Designing a minibinder against FabZ

How can a small protein grip a surface where exposed hydrophobic strand residues lie beside charged and polar groups? It must cover the greasy parts without leaving the polar ones short of partners. That is the problem at this site on FabZ, the bacterial 3-hydroxyacyl-(acyl-carrier-protein) dehydratase. Every structure and binding effect described here is a computed prediction, not a measurement.

Target sequence: MRFILVDTILELEPGKRITASKVLPASEELFRDHFPGFPVVPGVILTEMMAQAAGRCLDAEEAHPGRAMLGKINSATFREWVKPDQEIRLHATITQNRQSFATAECFAEVEGKQVCSAGLFFVFVPHEQFVVGHQDEILLTYWRTHPERRPKAR

Starting binder: GNYIVGVEILEYGPFPTKGEAEKQKKKSEKELEKIKEEYYSAVLEVFEDDDGFWNLVVIIFYKEN

Modelled complex:
């Protein structure tokens, strides 16, 4: 499995909020073992989906001394099973946005019903730890599709 | 080389005053000096939360020795 758990960004206010979507097809190998005869999206994968959405929201701001990385999970609650092929709508609101850290309150919806939520804490890992020139295709596609929404430098 | 191999997040507060948070920051700076060879960098941030209390966050990026 490629570890890209956001398909499409639907709405983005950099550093403030994001709405995104993901579908995990029934053919994903993780469903082979989780669980035989009862395929469900693992709660830790739902948490990572929310973290990837919130992290992109923070990184899109380009105002921090590094790349957003999940530093801890303050809370997570899973109320409903999520099945293969269901469209998952991911919502993240940045609740604290500081130079050295950020927090986000996140939830996921399936068919308009909230199925899980999380409170996430992000640190900003210095940019020099990462490969130079790597690009986030999901974010770039959003700006290409909605060029009028892209923040100008400054 | 100097790769970051881990992170530690320390939260202090809430404090009623900025001065109390700054006092904790000075204490944390002294503790960080004792281990300066173990970390790549550390960030200390004092801030006021939405409830009007003061807090300190310390983030330590540890390095490989």
């Amino acid at each position: 499995m490629r570890f890209i758990l956001v398909d499409t960004i639907l709405e983005l206010e950099p550093g403030k909020r994001i709405t995104a979507s993901k579908v995990l097809p029934a053919s994903e190998e993780l469903f082979r073992d989780h669980f035989p005869g009862f395929p469900v999206v693992p709660g830790v994968i739902l948490t990572e989906m929310m973290a990837q959405a919130a992290g992109r929201c923070l990184d899109a701001e380009e105002a921090h001394p590094g790349r957003a990385m999940l530093g801890k999970i303050n809370s997570a609650t899973f109320r409903e099973w999520v099945k293969p092929d269901q469209e998952i709508r991911l919502h993240a609101t940045i609740t604290q946005n500081r130079q050295s850290f950020a927090t986000a309150e996140c939830f996921a919806e399936v068919e308009g019903k909230q199925v899980c939520s999380a409170g996430l804490f992000f640190v900003f890992v210095p940019h020099e730890q990462f490969v130079v020139g790597h690009q986030d295709e999901i974010l770039l596609t959003y700006w290409r599709t909605h060029p009028e929404r892209r923040p100008k430098a400054r | 080389g100097n790769y970051i191999v881990g992170v530690e997040i320390l939260e202090y507060g809430p404090f009623p005053t900025k001065g109390e948070a700054e006092k904790q920051k000075k204490k944390s700076e002294k503790e960080l000096e004792k281990i300066k060879e173990e970390y790549y960098s550390a960030v200390l941030e004092v801030f006021e939360d939405d409830d009007g209390f003061w807090n300190l966050v310390v983030i330590i990026f540890y390095k490989e020795n």

The 65-residue binder faces the target with three strands and an N-terminal loop. Below, residues numbered up to 65 are the binder's, and all higher numbers are the target's. Each variant is made from the parent, the best design so far, and its substitutions are dropped unless it replaces that parent.

1. Val43, on the second strand, rests against target Ser100, while Phe53 makes no lasting contact. Relative to the parent, is Val43→Lys/Phe53→Tyr predicted to bind more tightly or more loosely? Neither; the two are about equal. Lys43 only grazes Ser100 and Tyr53 stays clear, suggesting that the valine's contact is dispensable.

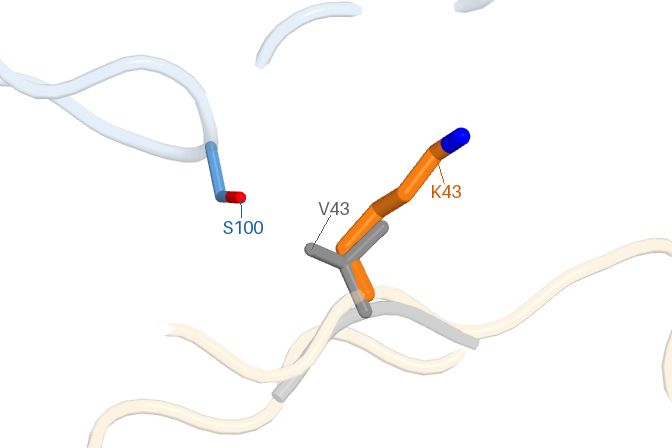
Val43→Lys beside target Ser100, with the old side chain gray, the new one orange and target residues blue. Throughout, dashed lines are the polar contacts of just the one model drawn; the text counts only contacts that most of the models share.

2. Phe47, on the second strand, lies against Arg98 and Phe101; Phe61, on the third, covers Val123, Val125 and Pro126. If we make Phe47→Tyr/Phe61→His, do we lose predicted affinity? Yes, it falls. Tyr47 keeps its partners and adds Gln96, but His61 merely brushes Val123, the binder shifts, and Ile4 loses Pro126 and Gln129. Histidine may be too small and polar for this hydrophobic patch.

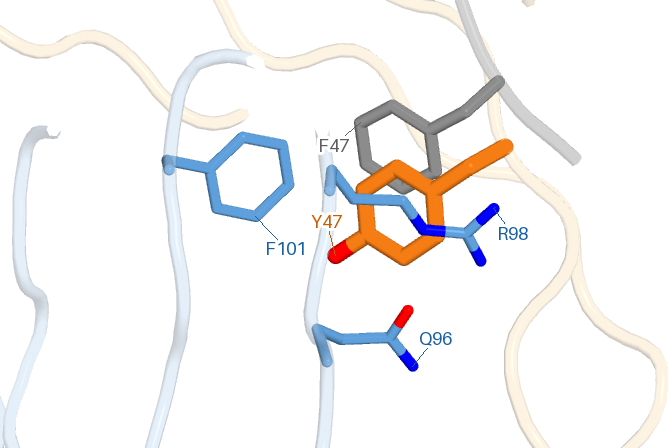
Phe47→Tyr with target Gln96, Arg98 and Phe101.

3. Val7, on the first strand, just reaches Val123, and Val57, on the third, meets Phe101. Does Val7→Trp/Val57→Tyr make a weaker binder in the model? Yes, a much weaker one. Trp7 spreads over Met69, Gly71, Val123 and Val125, and Tyr57 adds Phe121, while Ile59 loses Ser100. These mostly richer contacts do not explain the result, though crowding is possible.

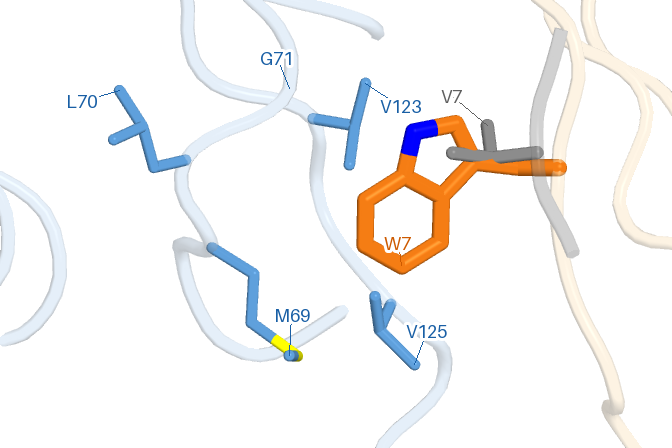
Val7→Trp with target Met69, Leu70, Gly71, Val123 and Val125.

4. Glu11, on the first strand, forms a salt bridge with Lys72, and Val43 touches Ser100. Good or bad for predicted binding: Glu11→Ile/Val43→Asp? Bad. Asp43 still meets Ser100, but Ile11 only skims Phe121. The lost charge pair is a likely cost, although the aspartate may contribute.

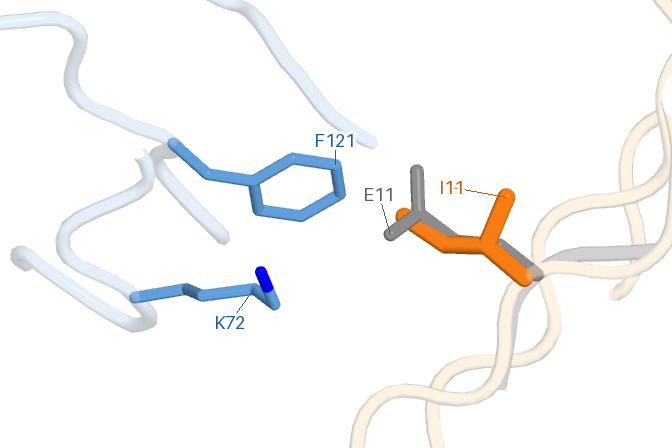
Glu11→Ile with target Lys72 and Phe121.

5. Ile4, in the loop, nestles against Pro126 and Gln129 and hydrogen-bonds to Gln129 through its backbone; Glu11 pairs with Lys72. Is Ile4→Glu/Glu11→Asp modelled as tighter or looser than the parent? Looser. Asp11 keeps the salt bridge, whereas Glu4 loses its hold on the target, which points toward the loop substitution as the cause.

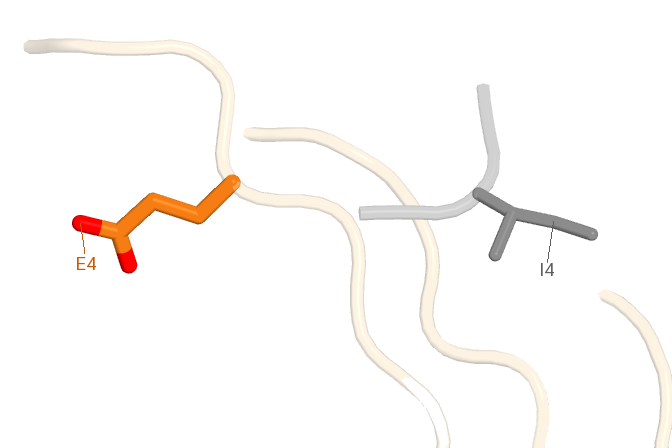
Ile4→Glu, with the old binder laid onto the new pose and no target residue near enough to draw.

6. Glu11 pairs with Lys72, and Phe47 contacts Arg98 and Phe101. Does Glu11→Tyr/Phe47→Tyr cost predicted affinity? Yes, a great deal. The model finds no reliable placement for the binder, so contacts cannot be read. Tyrosine cannot form the salt bridge, but either substitution may be at fault.

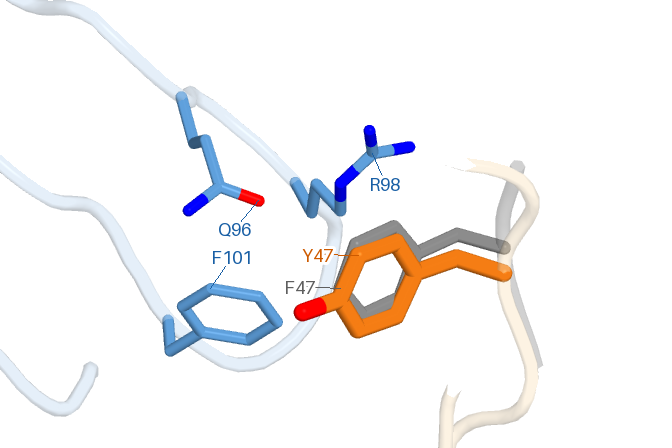
Phe47→Tyr with target Gln96, Arg98 and Phe101.

7. Ile4 holds Pro126 and Gln129. Glu45, on the second strand, leans on Arg98 and hydrogen-bonds to the side chain and backbone of Ser100. Is Ile4→Leu/Glu45→Gly expected to weaken binding? Yes, severely, and the binding geometry becomes uncertain. Leucine stays hydrophobic, but glycine removes the carboxylate and suits strands poorly, making it the likelier cause.

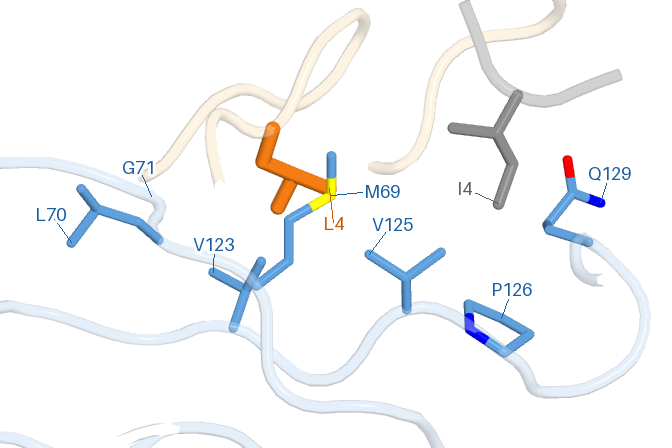
Ile4→Leu, laid onto the parent's pose, with target residues including Val125, Pro126 and Gln129.

8. Tyr3, in the loop, grazes Gln129, and Ser41, on the second strand, has no steady partner. Good or bad for computed binding: Tyr3→Arg/Ser41→Met? Good, and this variant becomes the parent. Arg3 also only grazes Gln129, but Met41 settles on Pro126, which Phe61 gives up, and the backbone of Asn2 hydrogen-bonds to Gln129. Methionine's flexible, nonpolar chain plausibly suits the proline ring, though neither substitution is tested alone.

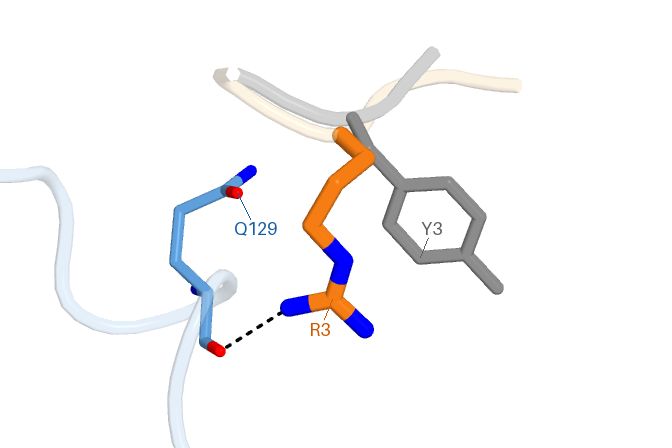
Tyr3→Arg beside target Gln129.

9. Glu11 pairs with Lys72, and Phe47 sits against Arg98 and Phe101. Is Glu11→Pro/Phe47→Arg predicted to be tighter or looser? Far looser, with no trustworthy arrangement of the complex. Proline removes the charge and may disrupt the strand, while Arg47 could repel Arg98.

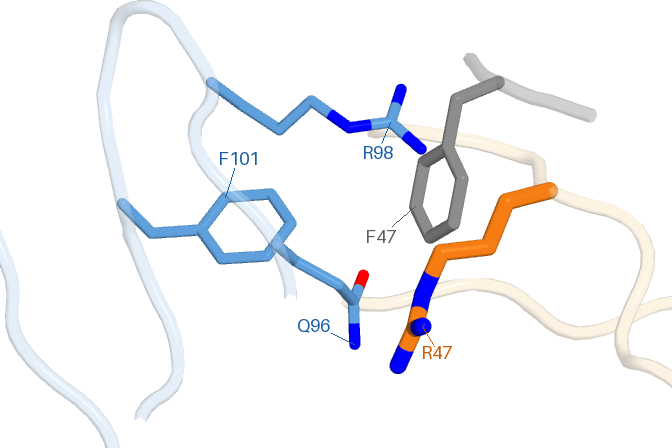
Phe47→Arg with target Gln96, Arg98 and Phe101.

10. Arg3 brushes Gln129. Tyr40, on the second strand, touches Pro126 and hydrogen-bonds to Glu128. If we make Arg3→Lys/Tyr40→Phe, does predicted affinity drop? Yes, it does. Lys3 behaves much like arginine, but Phe40 loses the hydrogen bond and hardly reaches Pro126. The missing hydroxyl probably matters.

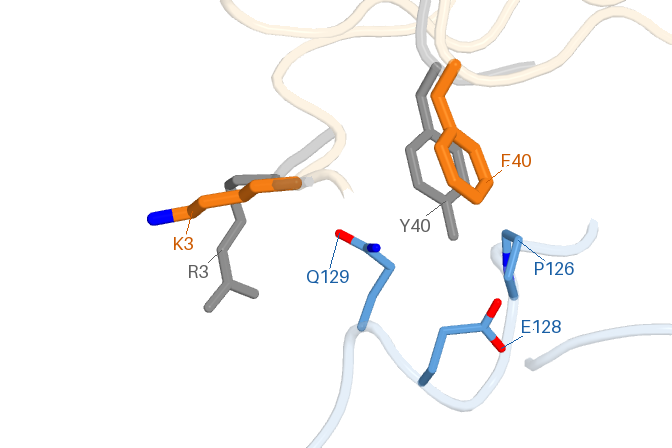
Tyr40→Phe and Arg3→Lys with target Pro126, Glu128 and Gln129.

11. Glu45 contacts Arg98 and hydrogen-bonds to Ser100, while Phe61 covers Val123 and Val125. Does Glu45→Ser/Phe61→Leu give a weaker modelled binder? Yes, far weaker. Ser45 only skims Ser100 and Phe101, Leu61 trades both valines for Pro126, and the backbone of Glu48 loses its hydrogen bond to Arg98. Both replacements seem too small to do the old jobs.

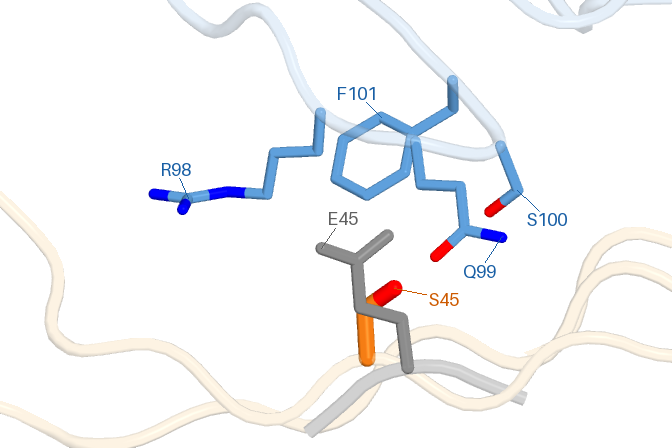
Glu45→Ser with target Arg98, Gln99, Ser100 and Phe101.

12. Ile4 fits against Pro126 and Gln129, and Phe47 against Arg98 and Phe101. Good or bad for predicted binding: Ile4→Tyr/Phe47→Ile? Very bad, and the binder cannot be placed with confidence. A ring may fit poorly in the loop, or isoleucine may be a poor stand-in for the flat face of Phe47.

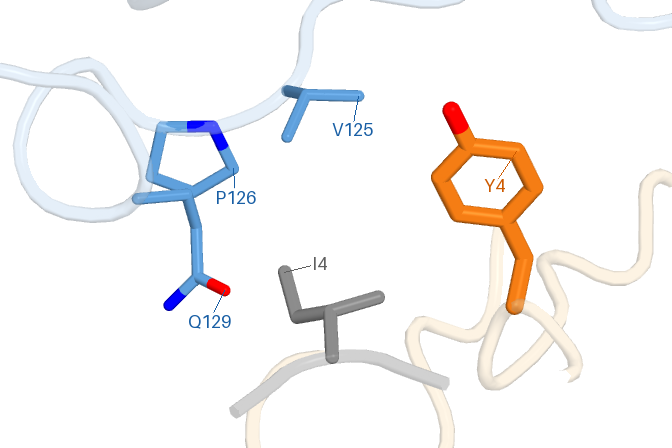
Ile4→Tyr, laid onto the parent's pose, with target Val125, Pro126 and Gln129.

13. Tyr40 engages Pro126 and Glu128; Phe47 engages Arg98 and Phe101. Should we expect Tyr40→Ile/Phe47→Leu to bind more tightly or more loosely? Much more loosely, by prediction. Ile40 loses contact. Leu47 keeps both partners, yet the hydrogen bonds from Glu45 to Ser100 and from Glu48 to Arg98 disappear. Added hydrophobic contact from Val57 and Ile59 apparently cannot compensate.

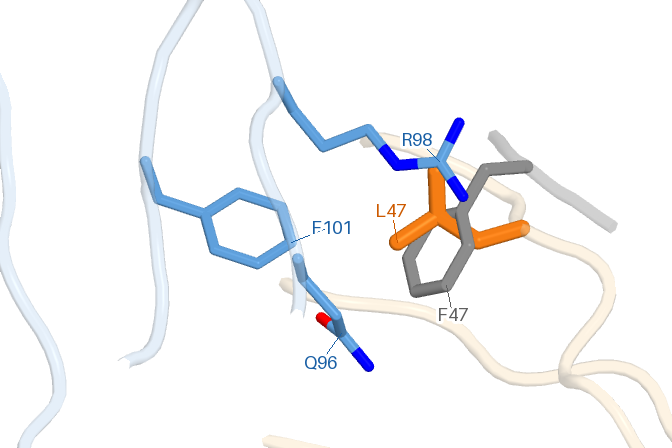
Phe47→Leu with target Gln96, Arg98 and Phe101.

14. Glu11 serves Lys72, and Glu45 serves Arg98 and Ser100. Do we lose computed affinity with Glu11→Trp/Glu45→Leu? Yes, heavily, and no dependable complex emerges. Hydrophobic side chains replace both carboxylates, presumably leaving those polar target groups without partners.

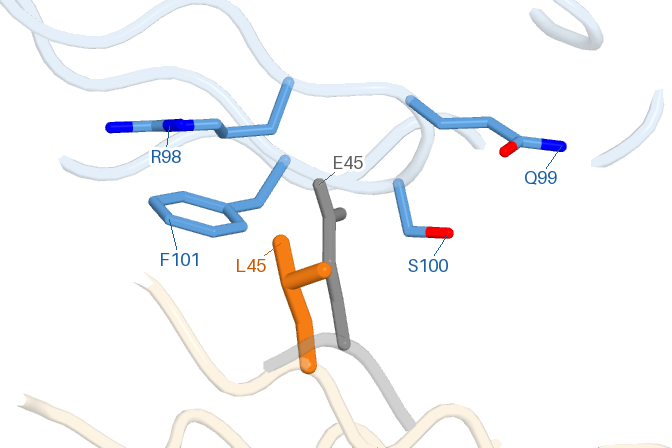
Glu45→Leu with target Arg98, Gln99, Ser100 and Phe101.

15. Met41 rests on Pro126, and Glu48, on the second strand, bonds to Arg98 through its backbone. Does Met41→Leu/Glu48→Val weaken predicted binding? No, it is roughly equivalent, and the parent stays. Leu41 touches Pro126 only lightly, so close packing there seems inessential. Val48 keeps the hydrogen bond, which needs no particular side chain.

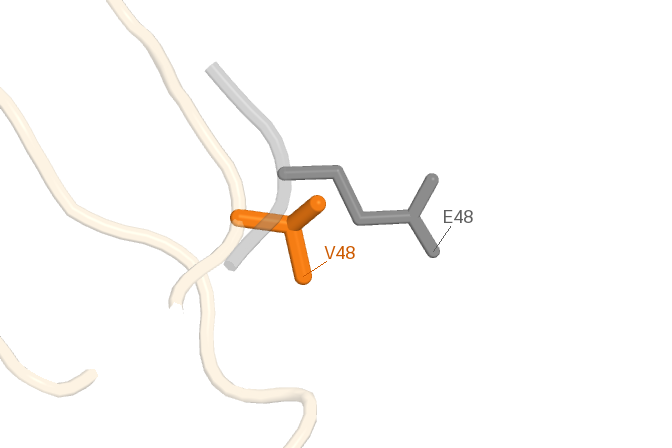
Glu48→Val, with no target residue near enough to draw.

16. Glu11 pairs with Lys72, and the Glu48 backbone bonds to Arg98. Good or bad for modelled binding: Glu11→Tyr/Glu48→Arg? Bad. Arg48 preserves the backbone bond, whereas Tyr11 finds no lasting partner. The salt bridge is again the likely loss, although the charge reversal at 48 could add to it.

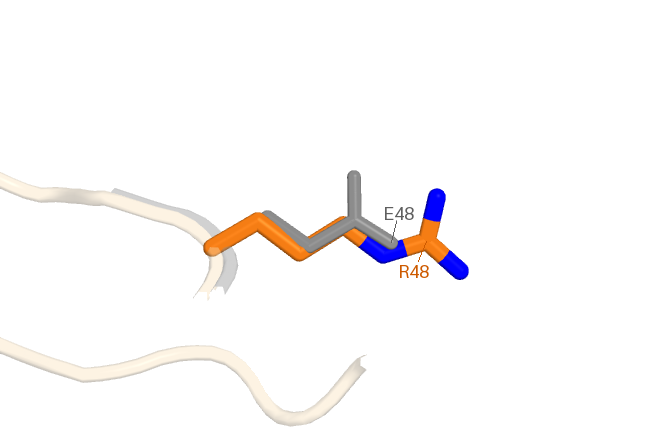
Glu48→Arg, with no target residue close enough to show.

17. Gly1 makes no steady contact, Glu45 meets Arg98 and Ser100, and Phe61 covers Val123 and Val125. Is Gly1→Ser/Glu45→Asp/Phe61→Tyr predicted to be tighter or looser? Tighter, and it becomes the parent. Ser1 stays free. Asp45 forms a salt bridge with Arg98 and still hydrogen-bonds to Ser100, though no longer to its backbone; Glu48 loses its bond to Arg98. Tyr61 lies against Phe124 and Val125 and hydrogen-bonds to the Phe124 backbone. The shorter acid and the added hydroxyl may both help, but their effects cannot be separated.

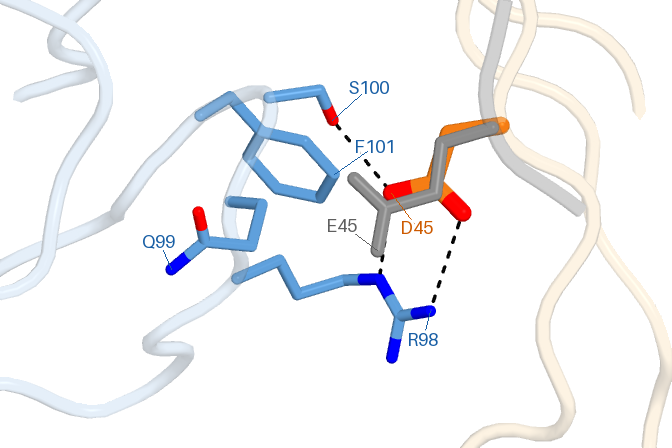
Glu45→Asp with target Arg98, Gln99, Ser100 and Phe101.

18. Ile4 holds Pro126 and Gln129, Asp45 bonds to Arg98 and Ser100, and Lys63, on the third strand, has no steady partner. If we make Ile4→Asp/Asp45→Tyr/Lys63→Arg, do we lose predicted affinity? Yes, sharply, and the binder's position becomes unreliable. A charge beside Pro126 and the loss of the acid beside Arg98 are both plausible causes.

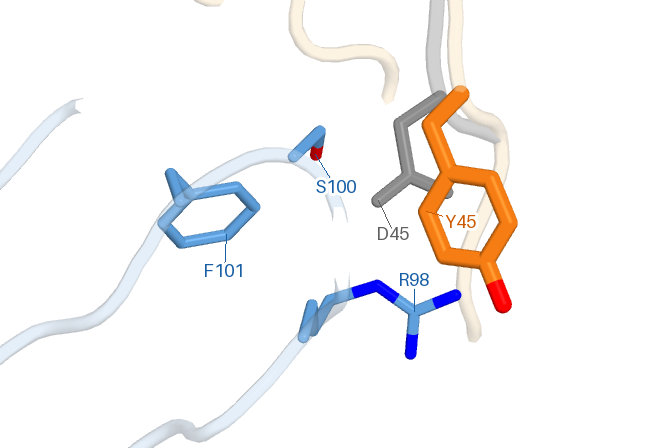
Asp45→Tyr, laid onto the parent's pose, with target Arg98, Ser100 and Phe101.

The best design overall is variant 17, which carries Gly1→Ser/Tyr3→Arg/Ser41→Met/Glu45→Asp/Phe61→Tyr. It is predicted to bind far better than the starting design, and its interface is modelled with confidence.

Final binder: SNRIVGVEILEYGPFPTKGEAEKQKKKSEKELEKIKEEYYMAVLDVFEDDDGFWNLVVIIYYKEN

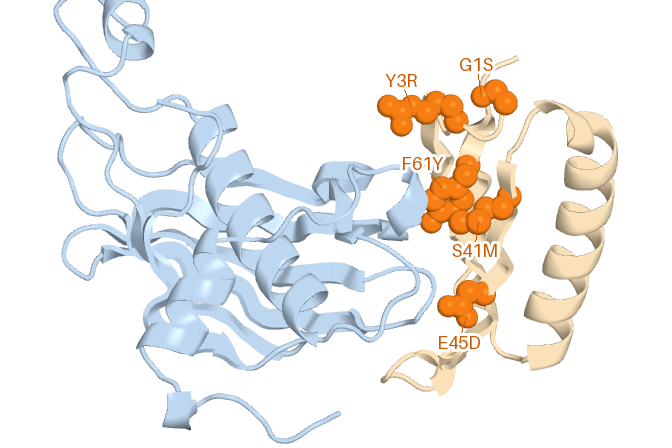
The final complex, with the target pale blue, the binder pale orange and side chains that differ from the start as orange spheres.

What does this target want from a binder? Substitutions always came in groups, so each preference is an inference. The predictions favor a hydrophobic center, with binder Val7, Ile9, Val57 and Ile59 covering target Gly71, Phe101, Phe121 and Val123. Around it they favor acids at 11, for Lys72, and at 45, for Arg98 and Ser100, with aspartate at 45 in the best design. They also favor phenylalanine at 47 against Arg98 and Phe101, tyrosine at 40 for Glu128, and a large aromatic at 61, where tyrosine can bond to the Phe124 backbone. Pro126 suits nonpolar neighbors, Ile4 and methionine or leucine at 41, while the loop at 2 to 4 hydrogen-bonds to Gln129. Positions 43, 48 and 53 tolerate at least some change.

The predictions argue against removing either acid, replacing Ile4 or Phe47, dropping the Tyr40 hydroxyl, shrinking residue 61, or putting bulky aromatics at 7 and 57 together.